# Side-chain variants of a helical minibinder against a DUF4352 domain-containing protein

The site on the target, a DUF4352 domain-containing protein from Bacteroidota, posed a problem of mixed chemistry. Its β-strands and neighbouring loops displayed many acidic side chains among valines, threonines, asparagines and tyrosines. A binder had to cover this surface while compensating the polar groups that it deprived of water.

Target sequence: MKRSSLYFLPLLLLLSFFACNTEKKEEVVEKKRIFEGFHPLMDEIVRSKKGVFRGLELNAKIEDIKTTETVQPVEAEKDRLYFEYVADSTTTYSIDYTIHNDSLEEINVQINCTDLELSSYLFCDLKDYYANKLPNPIEDQGAVVYNCYEGQRKPFVVTLSDNSTPSQGIINMVIYKDK

Starting binder sequence: SRERVRAAAIRLYYRNVFVEFRRYLRENGIDYEELGDRIPAAFAAFLAQNPGYSPETKAEIVEVLREKLAERAA

Co-folded model of the target and the binder:
């Protein structure tokens, strides 16, 4: 109720009936936005403008991942930490961290949304966000690939794909070291 | 190049399927590690029922799994 639905609760609806106008009641709870101009789910899923994802860089240590993720992993192995989240009533997502020698090598994010219009919007937001962060996107068969060049080698790749079905929005994002 | 972009796309497809495969195993009480040498066959069988990929793409996805398993064994 107070988490994802606090902005959508009956109290909010009750206050709205006061206004008979087109006004939306937004004085209930004010939270500082991280991704101004993007859908609020960007704040929930991406959480930080720093790093490549949630403030993490590739080569982060397992301890950094555990500090970043404040919930218990659904699966934990020496080379893998896997998390599942419920963002709201329409949207869930998972994060799969692949680790080699205590060094983060890959991040796989899968977003599932029962609202296809929202899913499409969020995909565009992720695409726009990474386009501003990384140069030279290339699209192939619905996948968008970003390469980041730092120093003498390509340090990482971001791949985004909209894998939605007619009944389920599905967005996949993989961030990994390009070797 | 188109080859690099294709490889990145196949890697993304692999990760999507792998997460779904692990979820399927977990939901059915199947221990991934106990599958051992049967992991590639089980993964391929799981993927075979996915209507979203061509046979050629599925073969490429399975090869990514084989590469990852070989890396893990080293």
């Amino acid at each position: 109720m107070k988490r994802s639905s606090l902005y959508f609760l009956p109290l909010l609806l009750l206050l709205s009936f006061f206004a008979c106008n087109t006004e939306k009641k937004e004085e209930v709870v004010e939270k500082k936005r991280i991704f101004e101009g993007f859908h609020p789910l960007m704040d929930e899923i991406v959480r930080s403008k720093k790093g490549v994802f949630r403030g993490l860089e590739l080569n982060a240590k397992i301890e950094d991942i555990k500090t970043t993720e404040t919930v218990q992993p659904v699966e934990a192995e020496k080379d893998r930490l896997y998390f599942e989240y419920v963002a709201d009533s329409t949207t869930t997502y998972s994060i799969d961290y692949t680790i080699h020698n205590d060094s983060l090598e890959e991040i796989n994010v899968q977003i599932n949304c029962t609202d296809l219009e929202l899913s499409s919007y969020l995909f565009c937001d992720l695409k726009d966000y990474y386009a501003n962060k990384l140069p030279n996107p290339i699209e192939d068969q619905g996948a968008v690939v970003y390469n980041c060049y730092e120093g003498q080698r390509k340090p990482f790749v971001v791949t985004l794909s909209d894998n939605s079905t007619p009944s389920q929005g599905i967005i996949n994002m993989v961030i990994y070291k390009d070797k | 190049s188109r080859e690099r972009v294709r490889a990145a796309a196949i890697r993304l497809y692999y990760r999507n399927v792998f997460v779904e495969f692990r979820r399927y195993l977990r939901e059915n009480g199947i221990d991934y590690e106990e599958l051992g040498d049967r992991i590639p066959a089980a993964f391929a069988a799981f993927l075979a029922q996915n209507p979203g990929y061509s046979p050629e793409t599925k073969a490429e996805i399975v090869e990514v799994l084989r590469e990852k398993l070989a890396e893990r064994a080293a």

All structures and rankings were computed, and none was tested by experiment. The 74-residue binder laid helix 1 across the strands, with a smaller contribution from helix 3. Each variant was made from and compared with the reference, meaning the best design up to that point. All mutations were in the binder.

## R72E

Arg72, in helix 3, lay against target Asp79 and formed a salt bridge with it. With glutamate in its place, the variant ranked far lower than the starting design, which remained the reference. No reliable binding mode emerged, but repulsion between Glu72 and the target aspartate was a plausible cause.

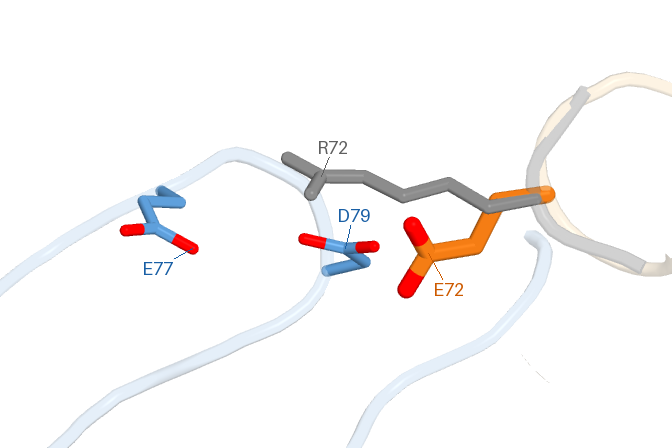
R72E overlaid on the earlier pose near target Glu77 and Asp79, with the old side chain in gray, the new one in orange and target residues in blue. Only one of the repeated predictions is pictured each time, with dashes for its possible hydrogen bonds; the description keeps to bonds found in a majority of the models.

## N16M

Asn16, in helix 1, hydrogen-bonded to target Gln110 and Asn172. Methionine at this position ranked far higher, and the variant became the reference. Met16 gave up the hydrogen bonds and rested against target Asn163 and Asn172, while binder Leu12 lost contact with target Leu160. Hydrogen bonds between amides often do little more than replace those made with water, so a flexible nonpolar chain may have covered this patch at a lower cost.

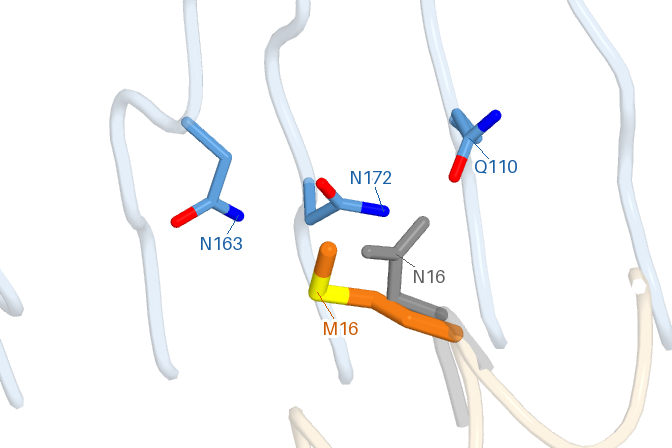
N16M with target Gln110, Asn163 and Asn172.

## R11L and K68Q

In the reference, Arg11 of helix 1 paired with target Glu106 and leaned on target Tyr176, whereas Lys68 of helix 3 only grazed that glutamate. The double mutant ranked higher, and both mutations were carried forward. Leu11 kept the tyrosine contact without the salt bridge, and Gln68 remained marginal. Position 11 may have needed mainly a hydrocarbon surface against the ring, although neither mutation was tested alone and neither could be credited with the gain.

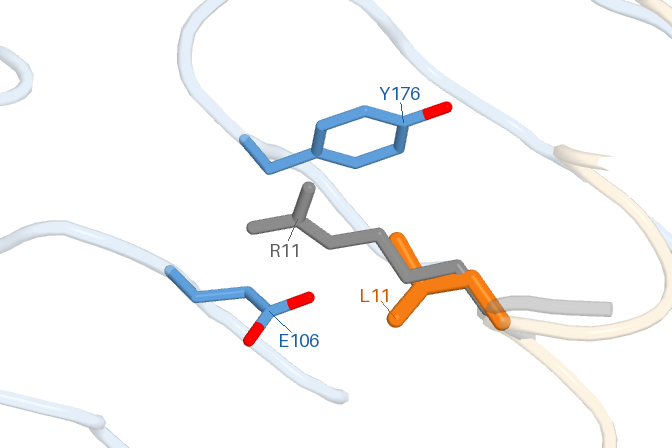
R11L with target Glu106 and Tyr176.

## R72M

Arg72, which still lay against target Asp79, was changed to methionine. The result ranked far lower and was set aside. Met72 contacted target His100 instead, and binder Arg15 and Val19 lost their packing with target Thr98 and Asp96, respectively. Together with R72E, this suggested a preference for positive charge beside the aspartate, even though this reference showed no salt bridge there.

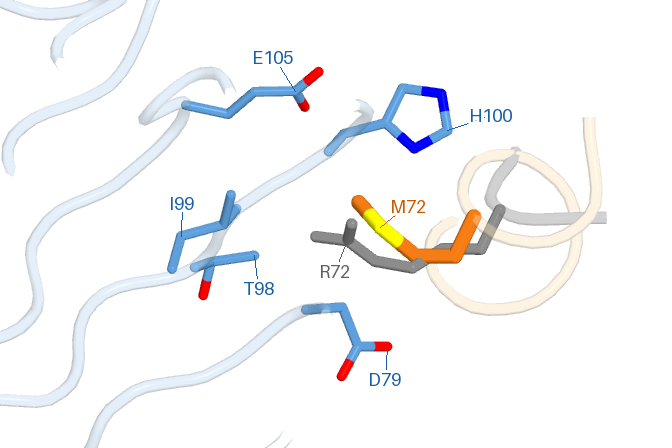
R72M with target Asp79, Thr98, His100 and Glu105.

## R4F

Near the start of helix 1, Arg4 formed a salt bridge with target Asp178. Substituting phenylalanine sent the design far lower in rank, leaving the reference unchanged. The variant could not be placed on the target with confidence. Loss of the charge pair, or the difficulty of accommodating a rigid ring, may have been responsible.

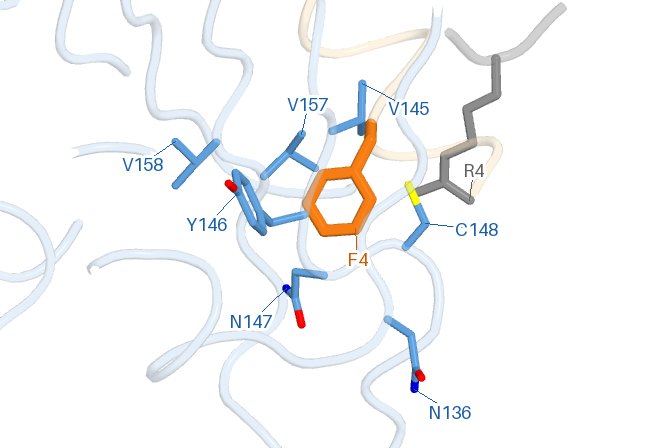
R4F overlaid on the earlier pose, with target residues including Val145, Asn147 and Val157.

## R22Y

Arg22, in helix 1, bridged target Glu75 and Glu77 while lying against the like-charged target Arg80. The tyrosine variant ranked far lower and was not kept. Its position on the target was too uncertain for contacts to be assigned. Attraction to the glutamates had probably outweighed any repulsion between the arginines.

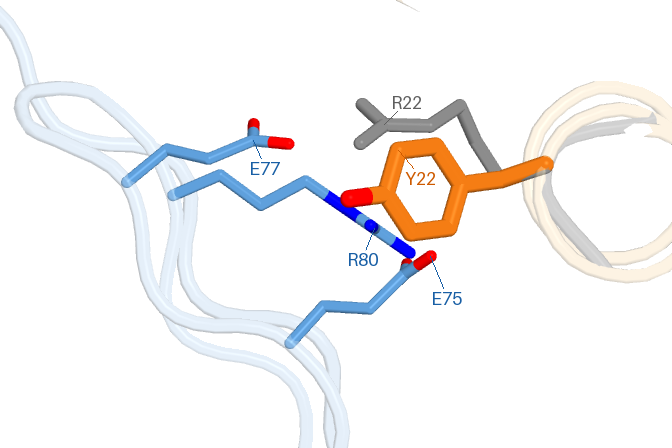
R22Y overlaid on the earlier pose near target Glu75, Glu77 and Arg80.

## A9I

Ala9, in helix 1, had no consistent contact with the target. Isoleucine ranked higher there and joined N16M, R11L and K68Q in the reference. Ile9 reached target Asp140 and Ala143. The branched side chain apparently filled space that a methyl group could not, extending the nonpolar face formed by binder Val5, Ala8 and Leu12.

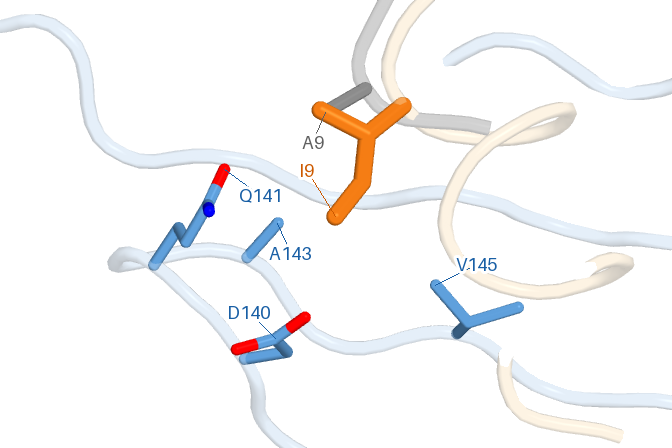
A9I with target Asp140, Gln141, Ala143 and Val145.

## A8L and F18R

Within helix 1, Ala8 sat on target Val145 and Phe18 lay against target Arg80. Mutated together, they gave a design that ranked far lower, and neither change was retained. Leu8 still touched the valine, and Arg18 formed a salt bridge with target Glu106. Binder Arg15 and Arg23 gained contacts, but Ile9, Leu11 and Leu12 lost theirs with target Ala143, Glu106 and Asn172, respectively. Extra bulk at position 8 or removal of the ring at position 18 could have unsettled the helix, and the new charge pair did not compensate.

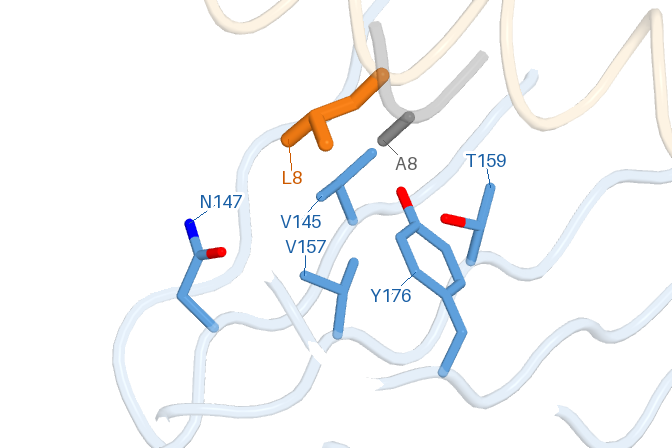
A8L with target Val145, Asn147, Val157, Thr159 and Tyr176.

## R15Q

Arg15, midway along helix 1, formed a salt bridge with target Glu106, a hydrogen bond to Thr98 and a backbone hydrogen bond with Asn108, and it also covered target Val174. Glutamine ranked lower, so arginine stayed. Gln15 preserved the contacts with target Asn108 and Val174, but lost Thr98 and held Glu106 through a hydrogen bond alone. Binder Ile9 picked up target Gln141. The shorter, neutral side chain seemed to replace only part of what arginine supplied.

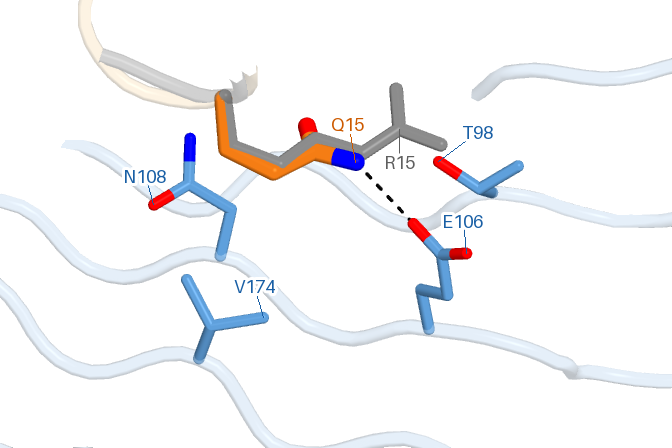
R15Q with target Thr98, Glu106, Asn108 and Val174.

## R26Y

Toward the end of helix 1, Arg26 rested on target Val74 and Glu75 and made salt bridges with Glu75 and Glu84. Its replacement by tyrosine ranked far lower and was dropped. Tyr26 merely brushed target Glu75, which suggested that a neutral ring could not stand in for a flexible cation between these carboxylates.

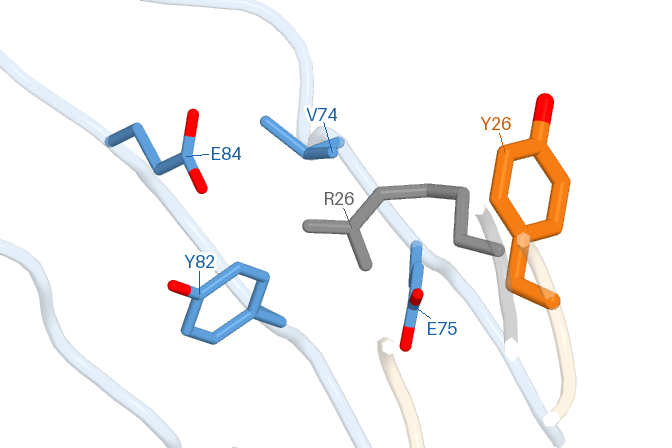
R26Y with target Val74, Glu75, Tyr82 and Glu84.

## R15W and V19R

Arg15 engaged target Thr98, Glu106, Asn108 and Val174, while Val19, a turn further along, touched target Tyr82 and Asp96. This pair of mutations ranked far lower than the reference and was discarded. The new residues nevertheless made extensive contacts. Trp15 lay against target Asp96, Asn108 and Val174 and hydrogen-bonded to Glu106, and Arg19 paired with target Asp96 and hydrogen-bonded to Ser94 and Asn108.

Earlier in the helix, some contacts were gained, but binder Ala8, Ile9 and Leu12 parted from target Val145, Asp140 and Ser161, respectively. This rearrangement and the missing Arg15 salt bridge may have outweighed the additions, though the effects of the two mutations could not be separated.

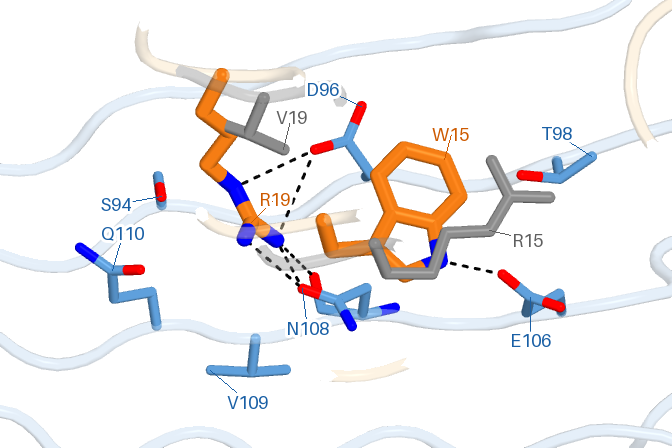
R15W and V19R with target residues including Ser94, Asp96, Thr98, Glu106 and Asn108.

## E20K

Glu20, in helix 1, made no persistent contact with the target. Reversing its charge ranked the design far lower, and glutamate was retained. No dependable complex was predicted, and the contacts did not explain the result. A disturbed charge balance within the binder was one untested possibility.

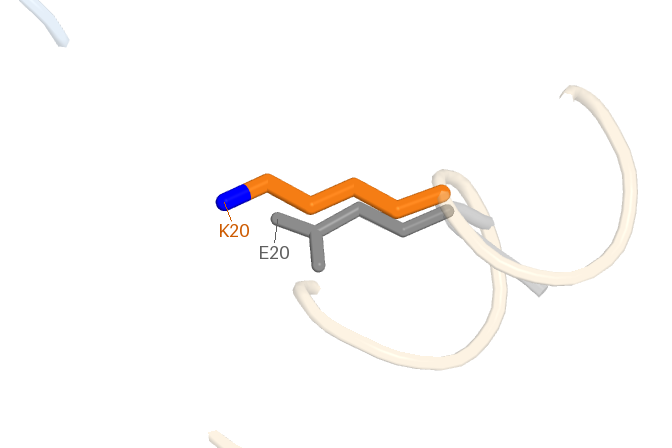
E20K, with no target residue near enough to be drawn.

## A8F

Ala8, whose methyl group met target Val145, was replaced by phenylalanine. The variant ranked far lower and went no further. Phe8 reached target Val157 as well as Val145, and binder Arg15 gained packing with target Glu106. However, Arg15 lost its hydrogen bond to target Thr98, and binder Ile9 and Leu11 lost contact with target Asp140 and Glu106, respectively. The ring probably acted as a wedge, adding local contact at the expense of its neighbours.

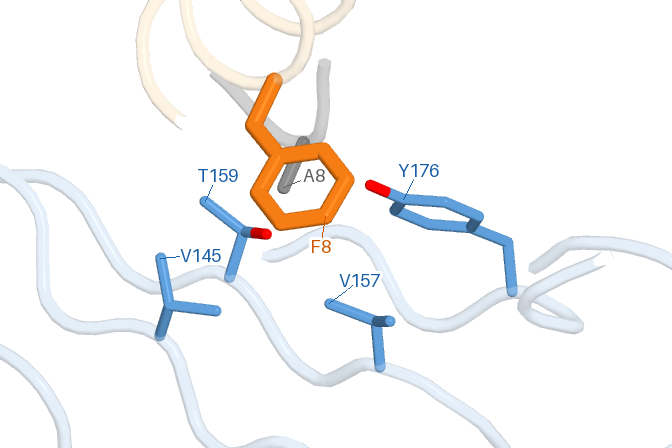
A8F with target Val145, Val157, Thr159 and Tyr176.

## E71D

Glu71, in helix 3, formed a salt bridge with target Lys179 but also lay near the like-charged target Glu105. Shortening it to aspartate left the rank essentially unchanged, and the reference stood. Asp71 made only a glancing contact with target His100. An attraction and a repulsion had disappeared together and may have roughly cancelled.

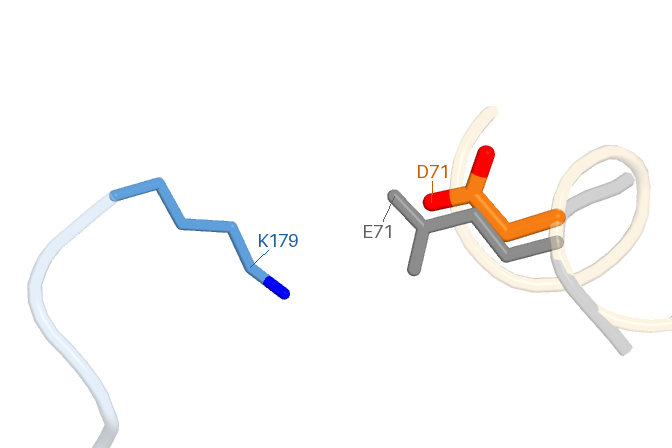
E71D with target Lys179.

## R22H

Arg22, the partner of target Glu75 and Glu77 and a neighbour of target Arg80, was changed to histidine. This mutation ranked lower and was not adopted. His22 lay against the target arginine and hydrogen-bonded to it, but the salt bridges were gone. Histidine is shorter and mostly uncharged at neutral pH, so the result pointed, as R22Y had, to the value of reaching the glutamates with a cation.

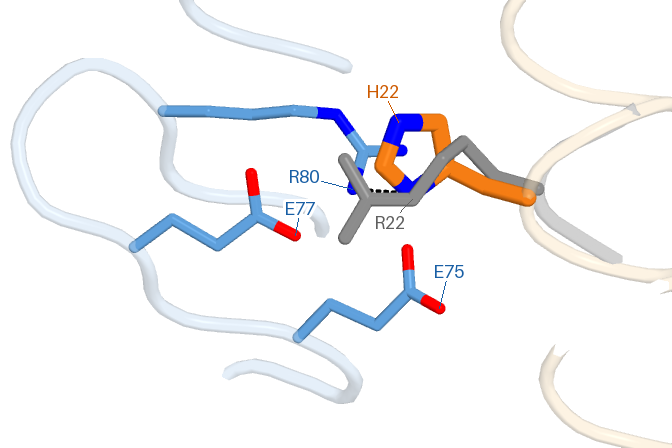
R22H with target Glu75, Glu77 and Arg80.

## R6L and A8M

In helix 1, Arg6 only skimmed target Gln141, and Ala8 rested on target Val145. The combined variant ranked far lower, and both mutations were abandoned. It yielded no trustworthy arrangement on the target. Crowding by Met8 would have been consistent with the other enlargements at that position, but an effect of Leu6 could not be excluded.

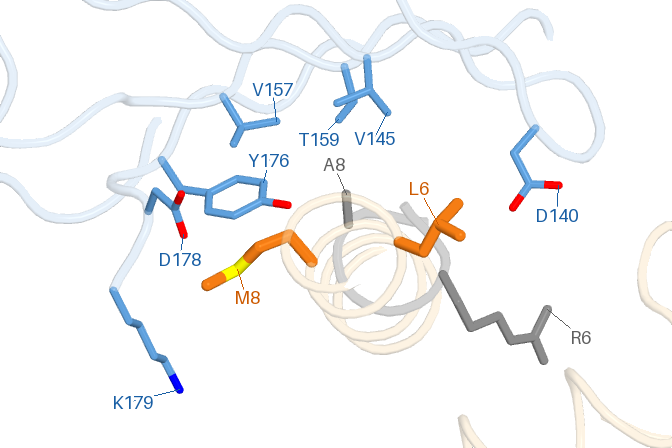
A8M and R6L with target residues including Asp140, Val145, Val157 and Thr159.

## E33Y

Glu33, in a binder loop, lay close to the negative charge of target Glu77. With tyrosine there the design ranked far lower, so the reference was kept. Tyr33 lay against target Glu77 and hydrogen-bonded to Asp79, but the binder shifted and its Arg26 lost packing with target Glu75. The displacement may have cost more than was gained by relieving the apparent repulsion.

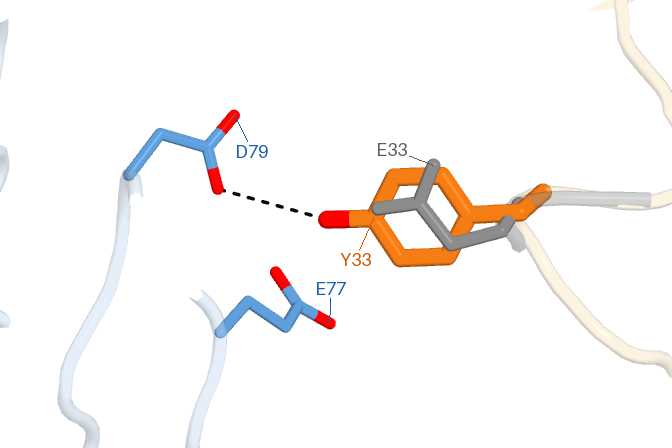
E33Y with target Glu77 and Asp79.

## R15Y and R22D

Arg15 held target Glu106 and nearby strand residues, and Arg22 held target Glu75 and Glu77. Exchanging them for tyrosine and aspartate produced a variant that ranked far lower and was rejected. The prediction did not settle on a credible complex. Both mutations removed a cation from an acidic patch, and Asp22 presumably added repulsion, but their separate shares were unknown.

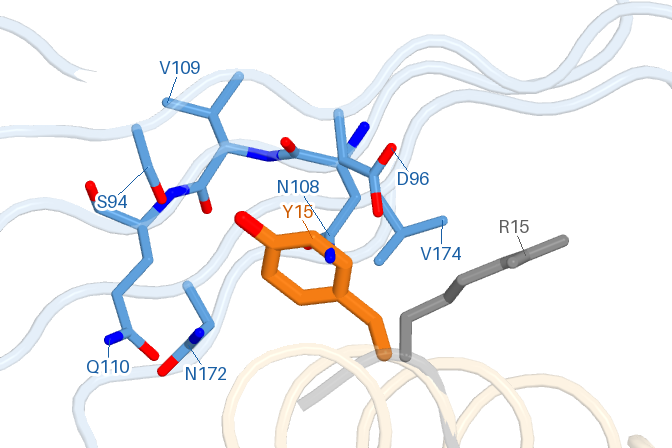
R15Y overlaid on the earlier pose, with target residues including Asp96, Asn108, Asn172 and Val174.

## The design carrying A9I, R11L, N16M and K68Q

The best design of the series was the reference established by A9I. It ranked far higher than the start, and its interface was predicted with confidence.

Final binder sequence: SRERVRAAIILLYYRMVFVEFRRYLRENGIDYEELGDRIPAAFAAFLAQNPGYSPETKAEIVEVLREQLAERAA

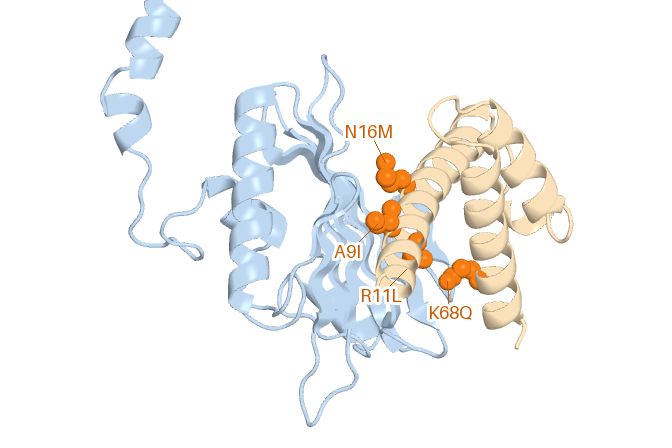
The whole final complex, with the target in pale blue, the binder in pale orange and side chains that differ from the start as orange spheres.

The predictions favored a helix with a nonpolar face supported by arginines directed at the target's carboxylates. Binder Arg4 met target Asp178, Arg15 met Glu106, Arg22 met Glu75 and Glu77, and Arg26 met Glu75 and Glu84, while Arg72 reached target Asp79 from helix 3. Every replacement tried at these positions ranked lower, suggesting that each needed a long, positively charged side chain.

On the nonpolar face, the predictions favored methionine at position 16 against target Asn163 and Asn172, isoleucine at 9 against target Asp140 and Ala143, and a small alanine at 8 over target Val145. Leucine at 11 lay well against target Tyr176, although it was assessed only alongside K68Q. Binder Val5, Leu12, Phe18, Val19 and Arg23 also lined the interface but were never varied alone, and position 71 tolerated either acidic residue.

The changes to avoid, by these predictions, were bulk at position 8, neutral or acidic substitutes for the five arginines at 4, 15, 22, 26 and 72, lysine at 20 and tyrosine at 33. Added contacts tended to be favored only when the rest of helix 1 stayed seated on the strands.